A binder for this site on the Marichromatium CRISPR-associated protein Cse2 must hold a largely helical surface crowded with arginine and histidine. Such side chains are well solvated, and the water they lose on binding has to be paid for with salt bridges, hydrogen bonds or close packing.

The target sequence is: MAKDTQSQDDDQMQEFRDLHARHAALPNGLQAELRRVDHPDTLRDCAGLYRLFPGVRPTDQQLRQAFLLPWCKEVESAQPLAQRCAEHIHERRIIQMARDTAPQDLIAFRRLLIHLHSQAPVGWLEVARLAQFWSDRCKRRFVEDFYLNLYSLDQGDAA

The starting minibinder, of 84 residues, is: GEEEEEEEEEREERRYKKISEIYSLIDKIYSRAKEKGLSDEEVKELIRFGDGGYDEEDELYKLGDEELEEYYEFLEKVLKRLEQ

Predicted complex (target, then binder):
Amino acid sequence: MAKDTQSQDDDQMQEFRDLHARHAALPNGLQAELRRVDHPDTLRDCAGLYRLFPGVRPTDQQLRQAFLLPWCKEVESAQPLAQRCAEHIHERRIIQMARDTAPQDLIAFRRLLIHLHSQAPVGWLEVARLAQFWSDRCKRRFVEDFYLNLYSLDQGDAA
Amino acid sequence: GEEEEEEEEEREERRYKKISEIYSLIDKIYSRAKEKGLSDEEVKELIRFGDGGYDEEDELYKLGDEELEEYYEFLEKVLKRLEQ
Repeated sequence: MAKDTQSQDDDQMQEFRDLHARHAALPNGLQAELRRVDHPDTLRDCAGLYRLFPGVRPTDQQLRQAFLLPWCKEVESAQPLAQRCAEHIHERRIIQMARDTAPQDLIAFRRLLIHLHSQAPVGWLEVARLAQFWSDRCKRRFVEDFYLNLYSLDQGDAA
Repeated sequence: GEEEEEEEEEREERRYKKISEIYSLIDKIYSRAKEKGLSDEEVKELIRFGDGGYDEEDELYKLGDEELEEYYEFLEKVLKRLEQ
């Protein structure tokens, strides 16, 4: 019998939460190693990756998740990532990230998370979903959400 | 030991805070330069740093702590000139 959509979404969210918890439980040295990689492919050389995904060869989706995960302090955030970016990050960086091809697009996206890390807490569940479904369509929607938030800030300033 | 790991972790956090501050400063420079009529390409040249010609995002992970401080100070001077 096929699972319904709600049950499948709940299972997936729990997997993302479990991954966040496994990362937080890593020894500090392994967490630092994961933060210092500058390309998703070099994660395959990190011992921490195999503790995040025990017993499997990590997929490309899982590599993307591990690449972004160290920069997401919170499991959930009250505000969408696109709103955080609109509040703190210049639009040119959003546009450049969207124009980049793989893997430069993901590398640029990670830089946005790093930028926000000290200024606005980033929620993991949203980022994990973006990493799982990372695509040109995903990036286009993110750009749209960014500008909707940016225009809302401008209208608020005018008021 | 554990004390050495905590000191390294604190150093890493200070390092990433500095990187975040550099990104924010570069964003300010782009905003101010746009007000002055400079193109994005012109600004990219203004913020290039070091022997390798680092720009804002390709090289920050490779800089040591002293180089990050020097880059930050360099960018402050760029911004100050644009605010004149």

All structures and effects on binding described here are computed, reflecting a model's judgement of the interface rather than any measurement.

The binder's first helix supplies most of the starting interface. Its Tyr16 rests on target Trp71, its Ser20 and Ser24 hydrogen-bond to target His115, and its Asp27 pairs with target Arg92 and Arg93. From the third helix, Glu57 and Asp58 reach target Arg93 and Arg111, respectively. Each mutant is made from, and compared with, the best design so far, called the template. Mutations always refer to the binder, as do residues not marked as the target's.

Following E12Q, S24T, D27N and E56A, the complex shows greatly impaired predicted binding. No reliable pose emerges. Asn27 lacks the charge that paired with target Arg92 and Arg93, and Thr24 adds a methyl group beside target His115. Either could contribute, but the four mutations cannot be separated.

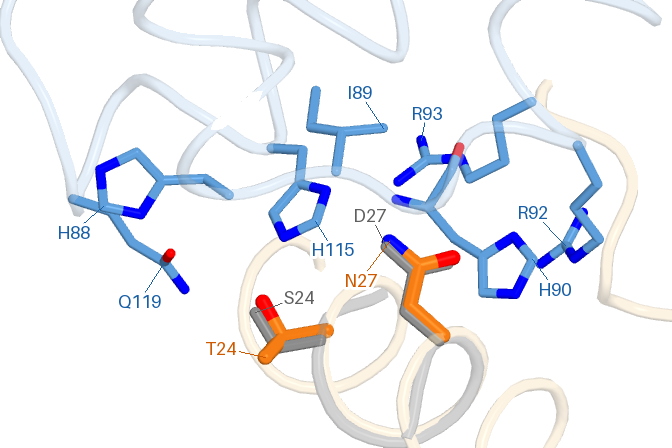
D27N and S24T laid onto the template's pose, with old side chains gray, new ones orange, and target residues, including His90, Arg92, Arg93 and His115, blue. Here and below, any dashes link polar atoms that lie close in one sampled model; some don't hold up in repeat predictions, and the text doesn't count them.

Carrying E12D and Y61H, the binder forms a predicted interaction far stronger than the template's. Glu12 only grazed target Arg35 and Arg36, whereas the shorter Asp12 makes a salt bridge to the former. On the third helix, Tyr61 lay against target Ile114, while His61 hydrogen-bonds to target Asp38. Glu8 also gains a salt bridge to target Arg36. Better charge pairing plausibly contributes, and this mutant becomes the template.

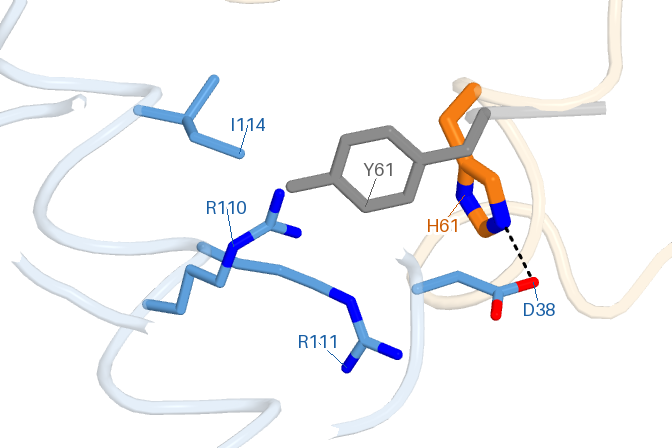
Y61H beside target Asp38, Arg110, Arg111 and Ile114.

With H61M and V78I, predicted binding holds about steady. Met61 exchanges the hydrogen bond to target Asp38 for packing against target Ile114, and position 78, on the fourth helix, stays out of contact. That hydrogen bond therefore seems replaceable. The template is kept.

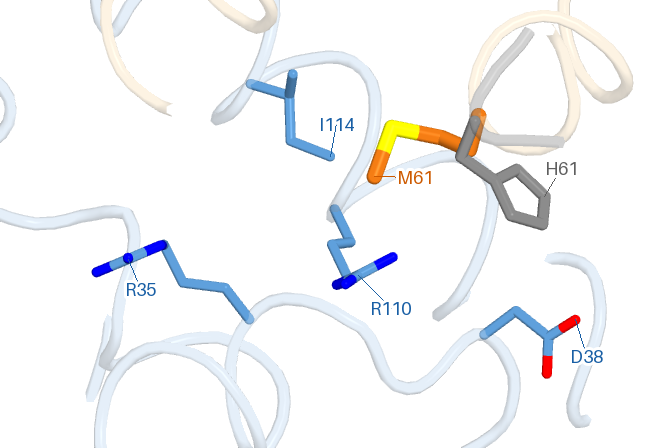
H61M near target Asp38 and Ile114.

Mutant D12A/Y30E/S31Y/K62D behaves in the model as a severely compromised binder, with no dependable placement. Ala12 cannot pair with target Arg35, Glu30 removes the ring that lay on target Arg92, and bulky Tyr31 replaces a serine hydrogen-bonded to target His90. The damage may thus be spread along the first helix.

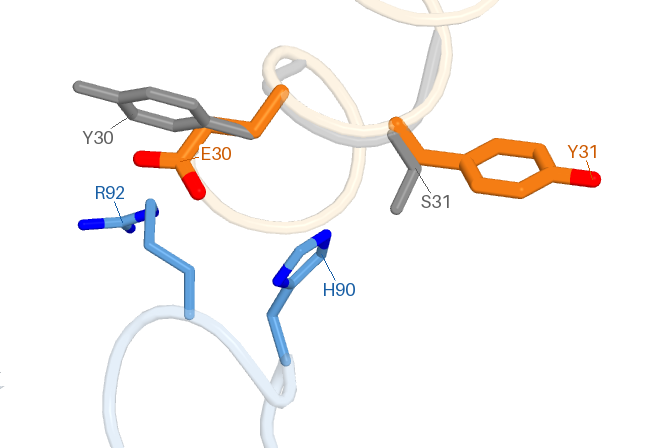
S31Y and Y30E superposed on the template's pose, by target His90 and Arg92.

In the I19E/K62E mutant, the binder's predicted hold is much weaker. Position 19 skims target Ile114 before and after, while position 62 loses its faint contact with target Asp38. His61 also loses its hydrogen bond to that aspartate, and Asp58 its packing on target Arg111. Even on a basic surface, carboxylates may be costly beside a hydrophobic or acidic neighbour.

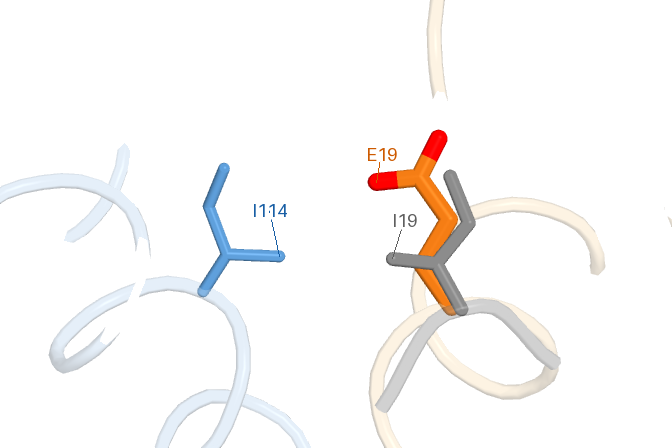
I19E next to target Ile114.

Following E8D, E13D, D27N and S31T, modelled binding is sharply impaired, and the pose is uncertain. Asp8 shortens a side chain that reached target Arg36, and Asn27 again neutralises the partner of target Arg92 and Arg93. The recurrence casts suspicion on D27N without isolating it.

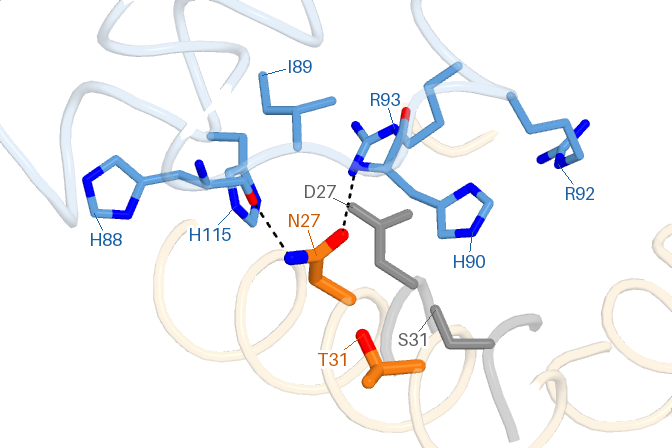
D27N and S31T with target His90, Arg92 and Arg93.

Carrying E9H, Y16L, S20N and K62L, the binder is expected to interact far more weakly. Leu16 still meets target Trp71, and Leu62 gains packing on target Arg36 and Asp38. However, His9 loses the hydrogen bond to target Asn28, and Asn20 keeps the one to target Ser118 but not those to target His115 and Gln119. Ser24 and Asp27 also lose hydrogen bonds, suggesting a disturbed central network for which new salt bridges from Glu56 and Glu59 do not compensate.

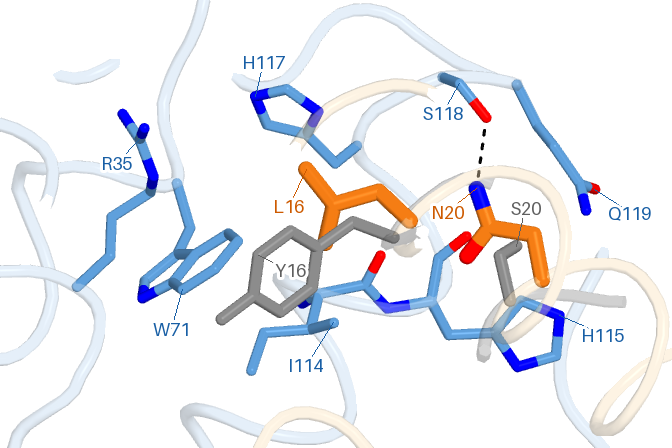
S20N and Y16L among target Trp71, His115, Ser118 and Gln119.

With E5D, E8K and E57M, computed binding deteriorates. Asp5 makes no lasting contact, Lys8 abandons the salt bridge to target Arg36, and Met57 gives up both a salt bridge to target Arg92 and a backbone hydrogen bond to target Arg111. Removing two acidic partners of arginine is a likely cause, although Glu9 finds a new one in target Arg35.

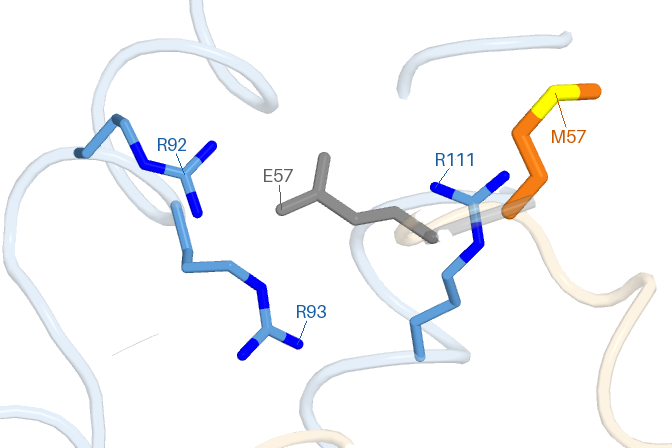
E57M beside target Arg92, Arg93 and Arg111.

Mutant Y23W/D27Y/E57Y/D58Y is predicted to be a far poorer binder and cannot be placed with confidence. Three carboxylates that paired with target Arg92, Arg93 and Arg111 become tyrosines, while the ring at position 23 grows. Aromatic rings can stack on arginine, but here they apparently cannot stand in for charge, or are too bulky.

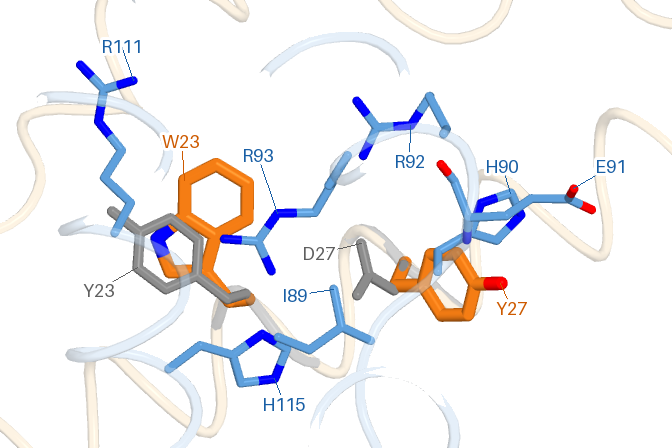
D27Y and Y23W overlaid on the template's pose, with target Arg92, Arg93, Arg111 and His115.

In the Y16R/I26M mutant, the modelled hold is much weaker, and no clear binding mode remains. Tyr16 packed against target Trp71, whereas Ile26 only brushed target Arg92. Replacing that ring with a positive charge near target Arg35 and Arg36 seems the likelier cause, though Met26 is not excluded.

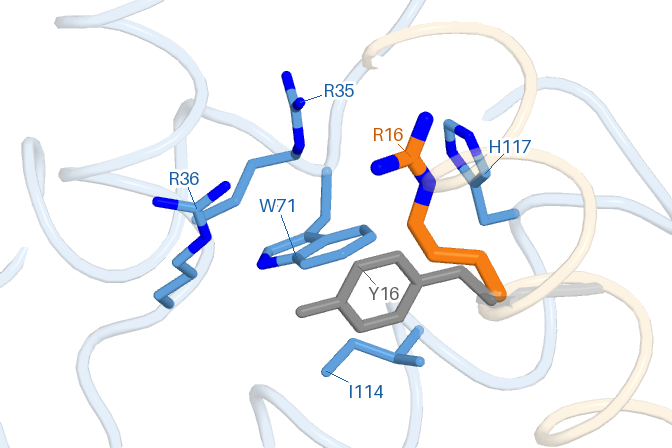
Y16R laid onto the template's pose, near target Arg35, Arg36 and Trp71.

Following E5G, Y23F, D40L and F49K, the complex shows improved predicted binding. Phe23 packs against target Arg93, Arg111 and His115 just as tyrosine did, so the hydroxyl appears dispensable. Position 5 stays marginal, and positions 40 and 49 make no lasting contact. Elsewhere, Asp12 gains packing on target Arg35 and Tyr30 on target His90. No single mutation can be credited, and all four pass into the template.

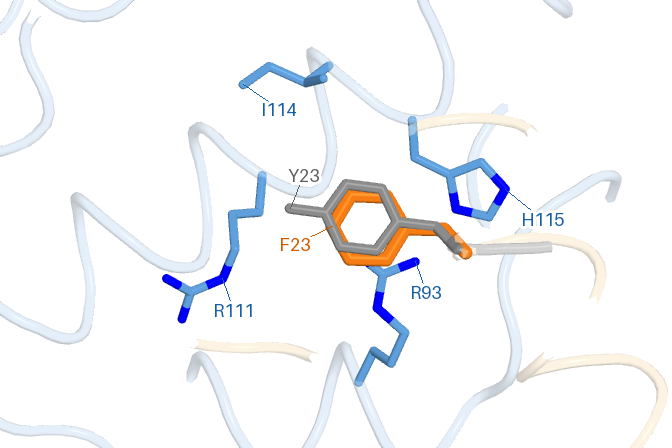
Y23F against target Arg93, Arg111 and His115.

Carrying S20A, K34E and R48D, the binder roughly matches the template in predicted strength. Ala20 loses the hydrogen bonds to target His115 and Ser118 but still packs on the histidine. Glu34 gains a hydrogen bond to target His90, and position 48 remains off the interface. Small size may matter more than the hydroxyl at position 20, or the changes may cancel. The template stands.

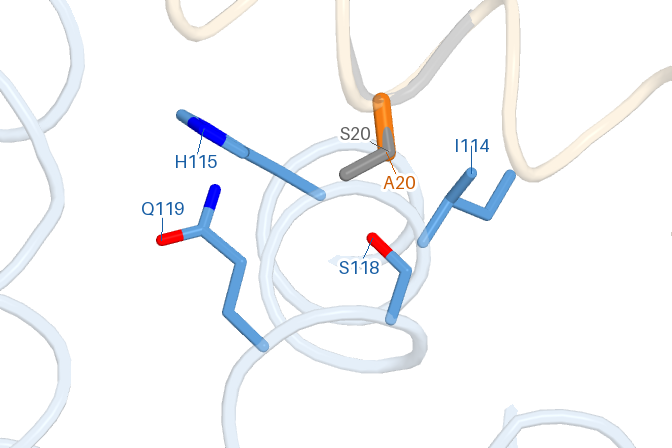
S20A beside target His115 and Ser118.

With D12Q, E13Y and Y30R, predicted binding deteriorates steeply, leaving no trustworthy pose. Neutral Gln12 cannot keep the salt bridges that Asp12 now makes to target Arg35 and Arg36. Arg30 puts a positive charge where a ring lay on target His90 and Arg92. Both changes plausibly erode charge complementarity.

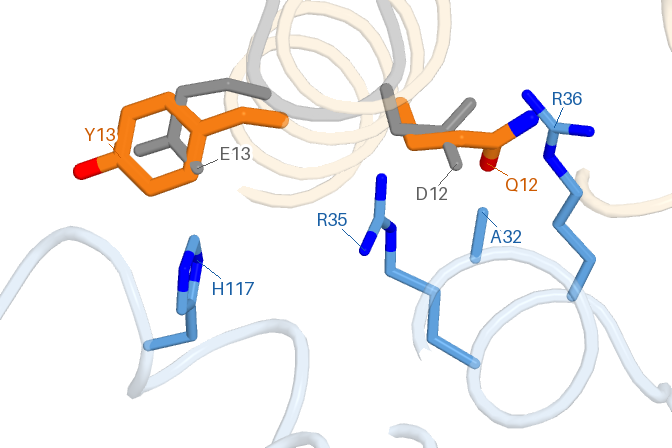
D12Q and E13Y superposed on the template's pose, with target Arg35, Arg36 and His117.

Mutant F23W/S24L/E57D behaves computationally as a much weakened binder whose position is unresolved. Tryptophan may be too large for the space among target Arg93, Arg111 and His115. The Leu24 side chain cannot hydrogen-bond to target His115 or Gln119, and Asp57 has less reach toward target Arg92.

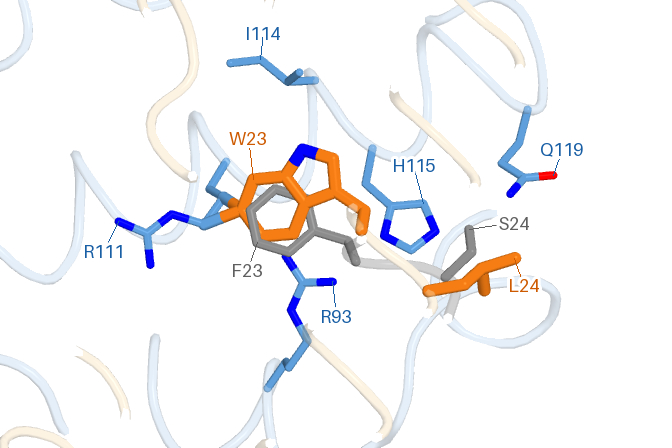
F23W and S24L with target Arg93, Arg111, His115 and Gln119.

In the D12E/S20A/S24D/S31T mutant, the expected hold is far weaker. Yet Glu12 keeps the salt bridges to target Arg35 and Arg36, Asp24 still hydrogen-bonds to target His115 and Gln119, and Thr31 remains peripheral. Ala20 loses its hydrogen bonds, but that was tolerated before. The contacts do not explain so large a decline.

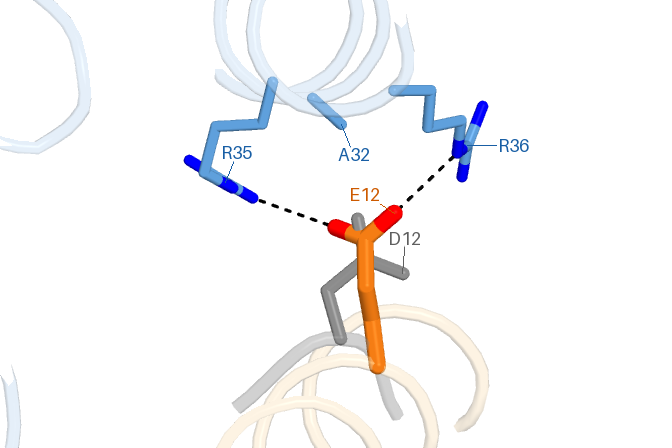
D12E near target Ala32, Arg35 and Arg36.

Following D12M, S24T and D27N, predicted binding is heavily impaired, and the model settles on no pose. The binder loses the acids that paired with target Arg35, Arg36 and Arg92, and gains a branched side chain beside target His115. Releasing two charged anchors on one helix could account for this.

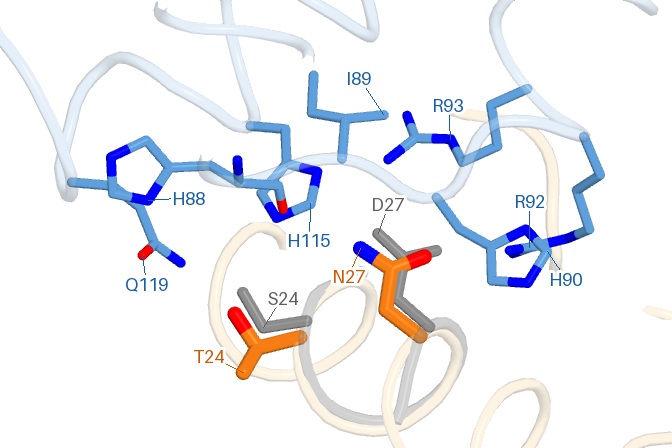
D27N and S24T overlaid on the template's pose, by target His90, Arg92 and His115.

Carrying E8D, K17A, S31G and K34A, the binder forms a much weaker predicted interaction, of uncertain geometry. Of the replaced residues only Glu8 was firmly engaged, in a salt bridge to target Arg36. Aspartate may fall short of that partner, and Gly31 may destabilise the first helix.

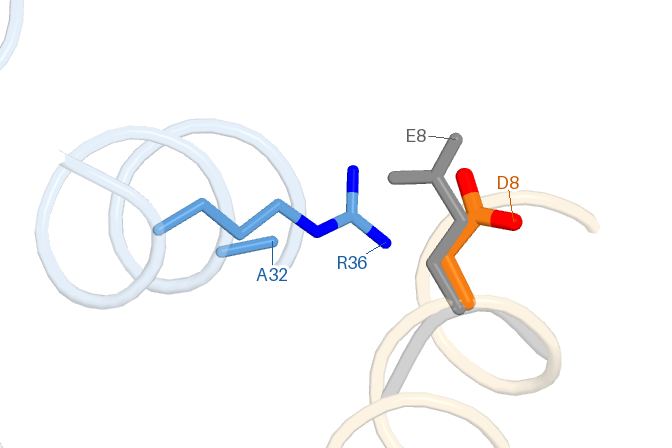
E8D laid onto the template's pose, near target Ala32 and Arg36.

With S31T, E59V and H61M, predicted binding improves over the template. Thr31, like serine, only grazes target His90, and position 59 stays out of contact. Met61 packs on target Arg111 where histidine lay on target Asp38, and Glu57 moves its salt bridge from target Arg92 to target Arg111. Flanking that arginine with a flexible nonpolar chain and an acid may help, although H61M brought no gain in its earlier setting. All three mutations are retained.

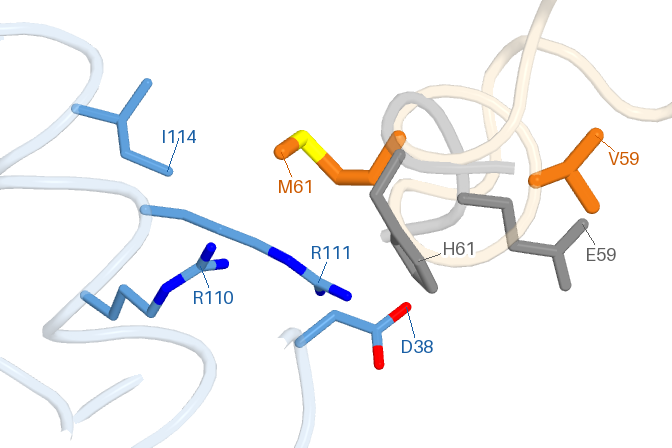
H61M and E59V among target Asp38, Arg110, Arg111 and Ile114.

This mutant is the best design overall and is predicted to bind far better than the start, with a confidently modelled interface. It carries E5G, E12D, Y23F, S31T, D40L, F49K, E59V and Y61M.

Its sequence is: GEEEGEEEEERDERRYKKISEIFSLIDKIYTRAKEKGLSLEEVKELIRKGDGGYDEEDVLMKLGDEELEEYYEFLEKVLKRLEQ

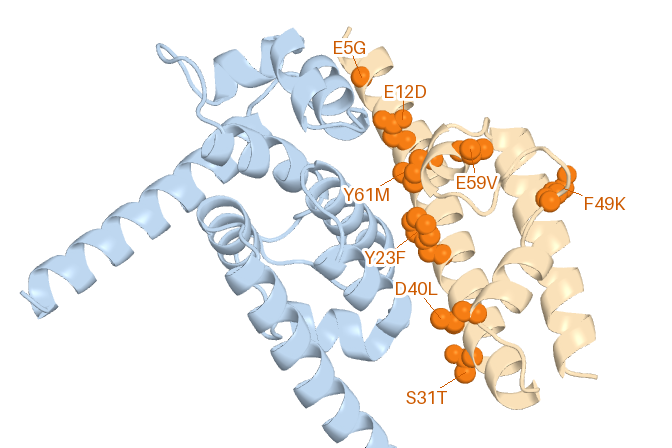
The final complex, with the target pale blue, the binder pale orange and side chains that differ from the start as orange spheres.

For this target, the predictions favor a long helix presenting precisely placed acids, aromatic rings and small side chains. Asp12 pairs with target Arg35 and Arg36, and Asp27 with target Arg92 and the backbone of target His90. Tyr16 covers target Trp71 and Ile114, Phe23 target Arg93 and His115, and Tyr30 target His90 and Arg92. Serines at positions 20 and 24 suit the close approach to target His115, with alanine tolerated at 20 in one setting. On the third helix, the predictions favor acids at 57 and 58, facing target Arg93 and Arg111, and methionine or histidine at 61.

They disfavor neutralising the acidic anchors, shortening or reversing the charge of Glu8, replacing interface rings with arginine, enlarging positions 20, 23 or 24, and adding acids beside target Ile114 and Asp38. Because every mutant combines several changes, each of these preferences remains an inference.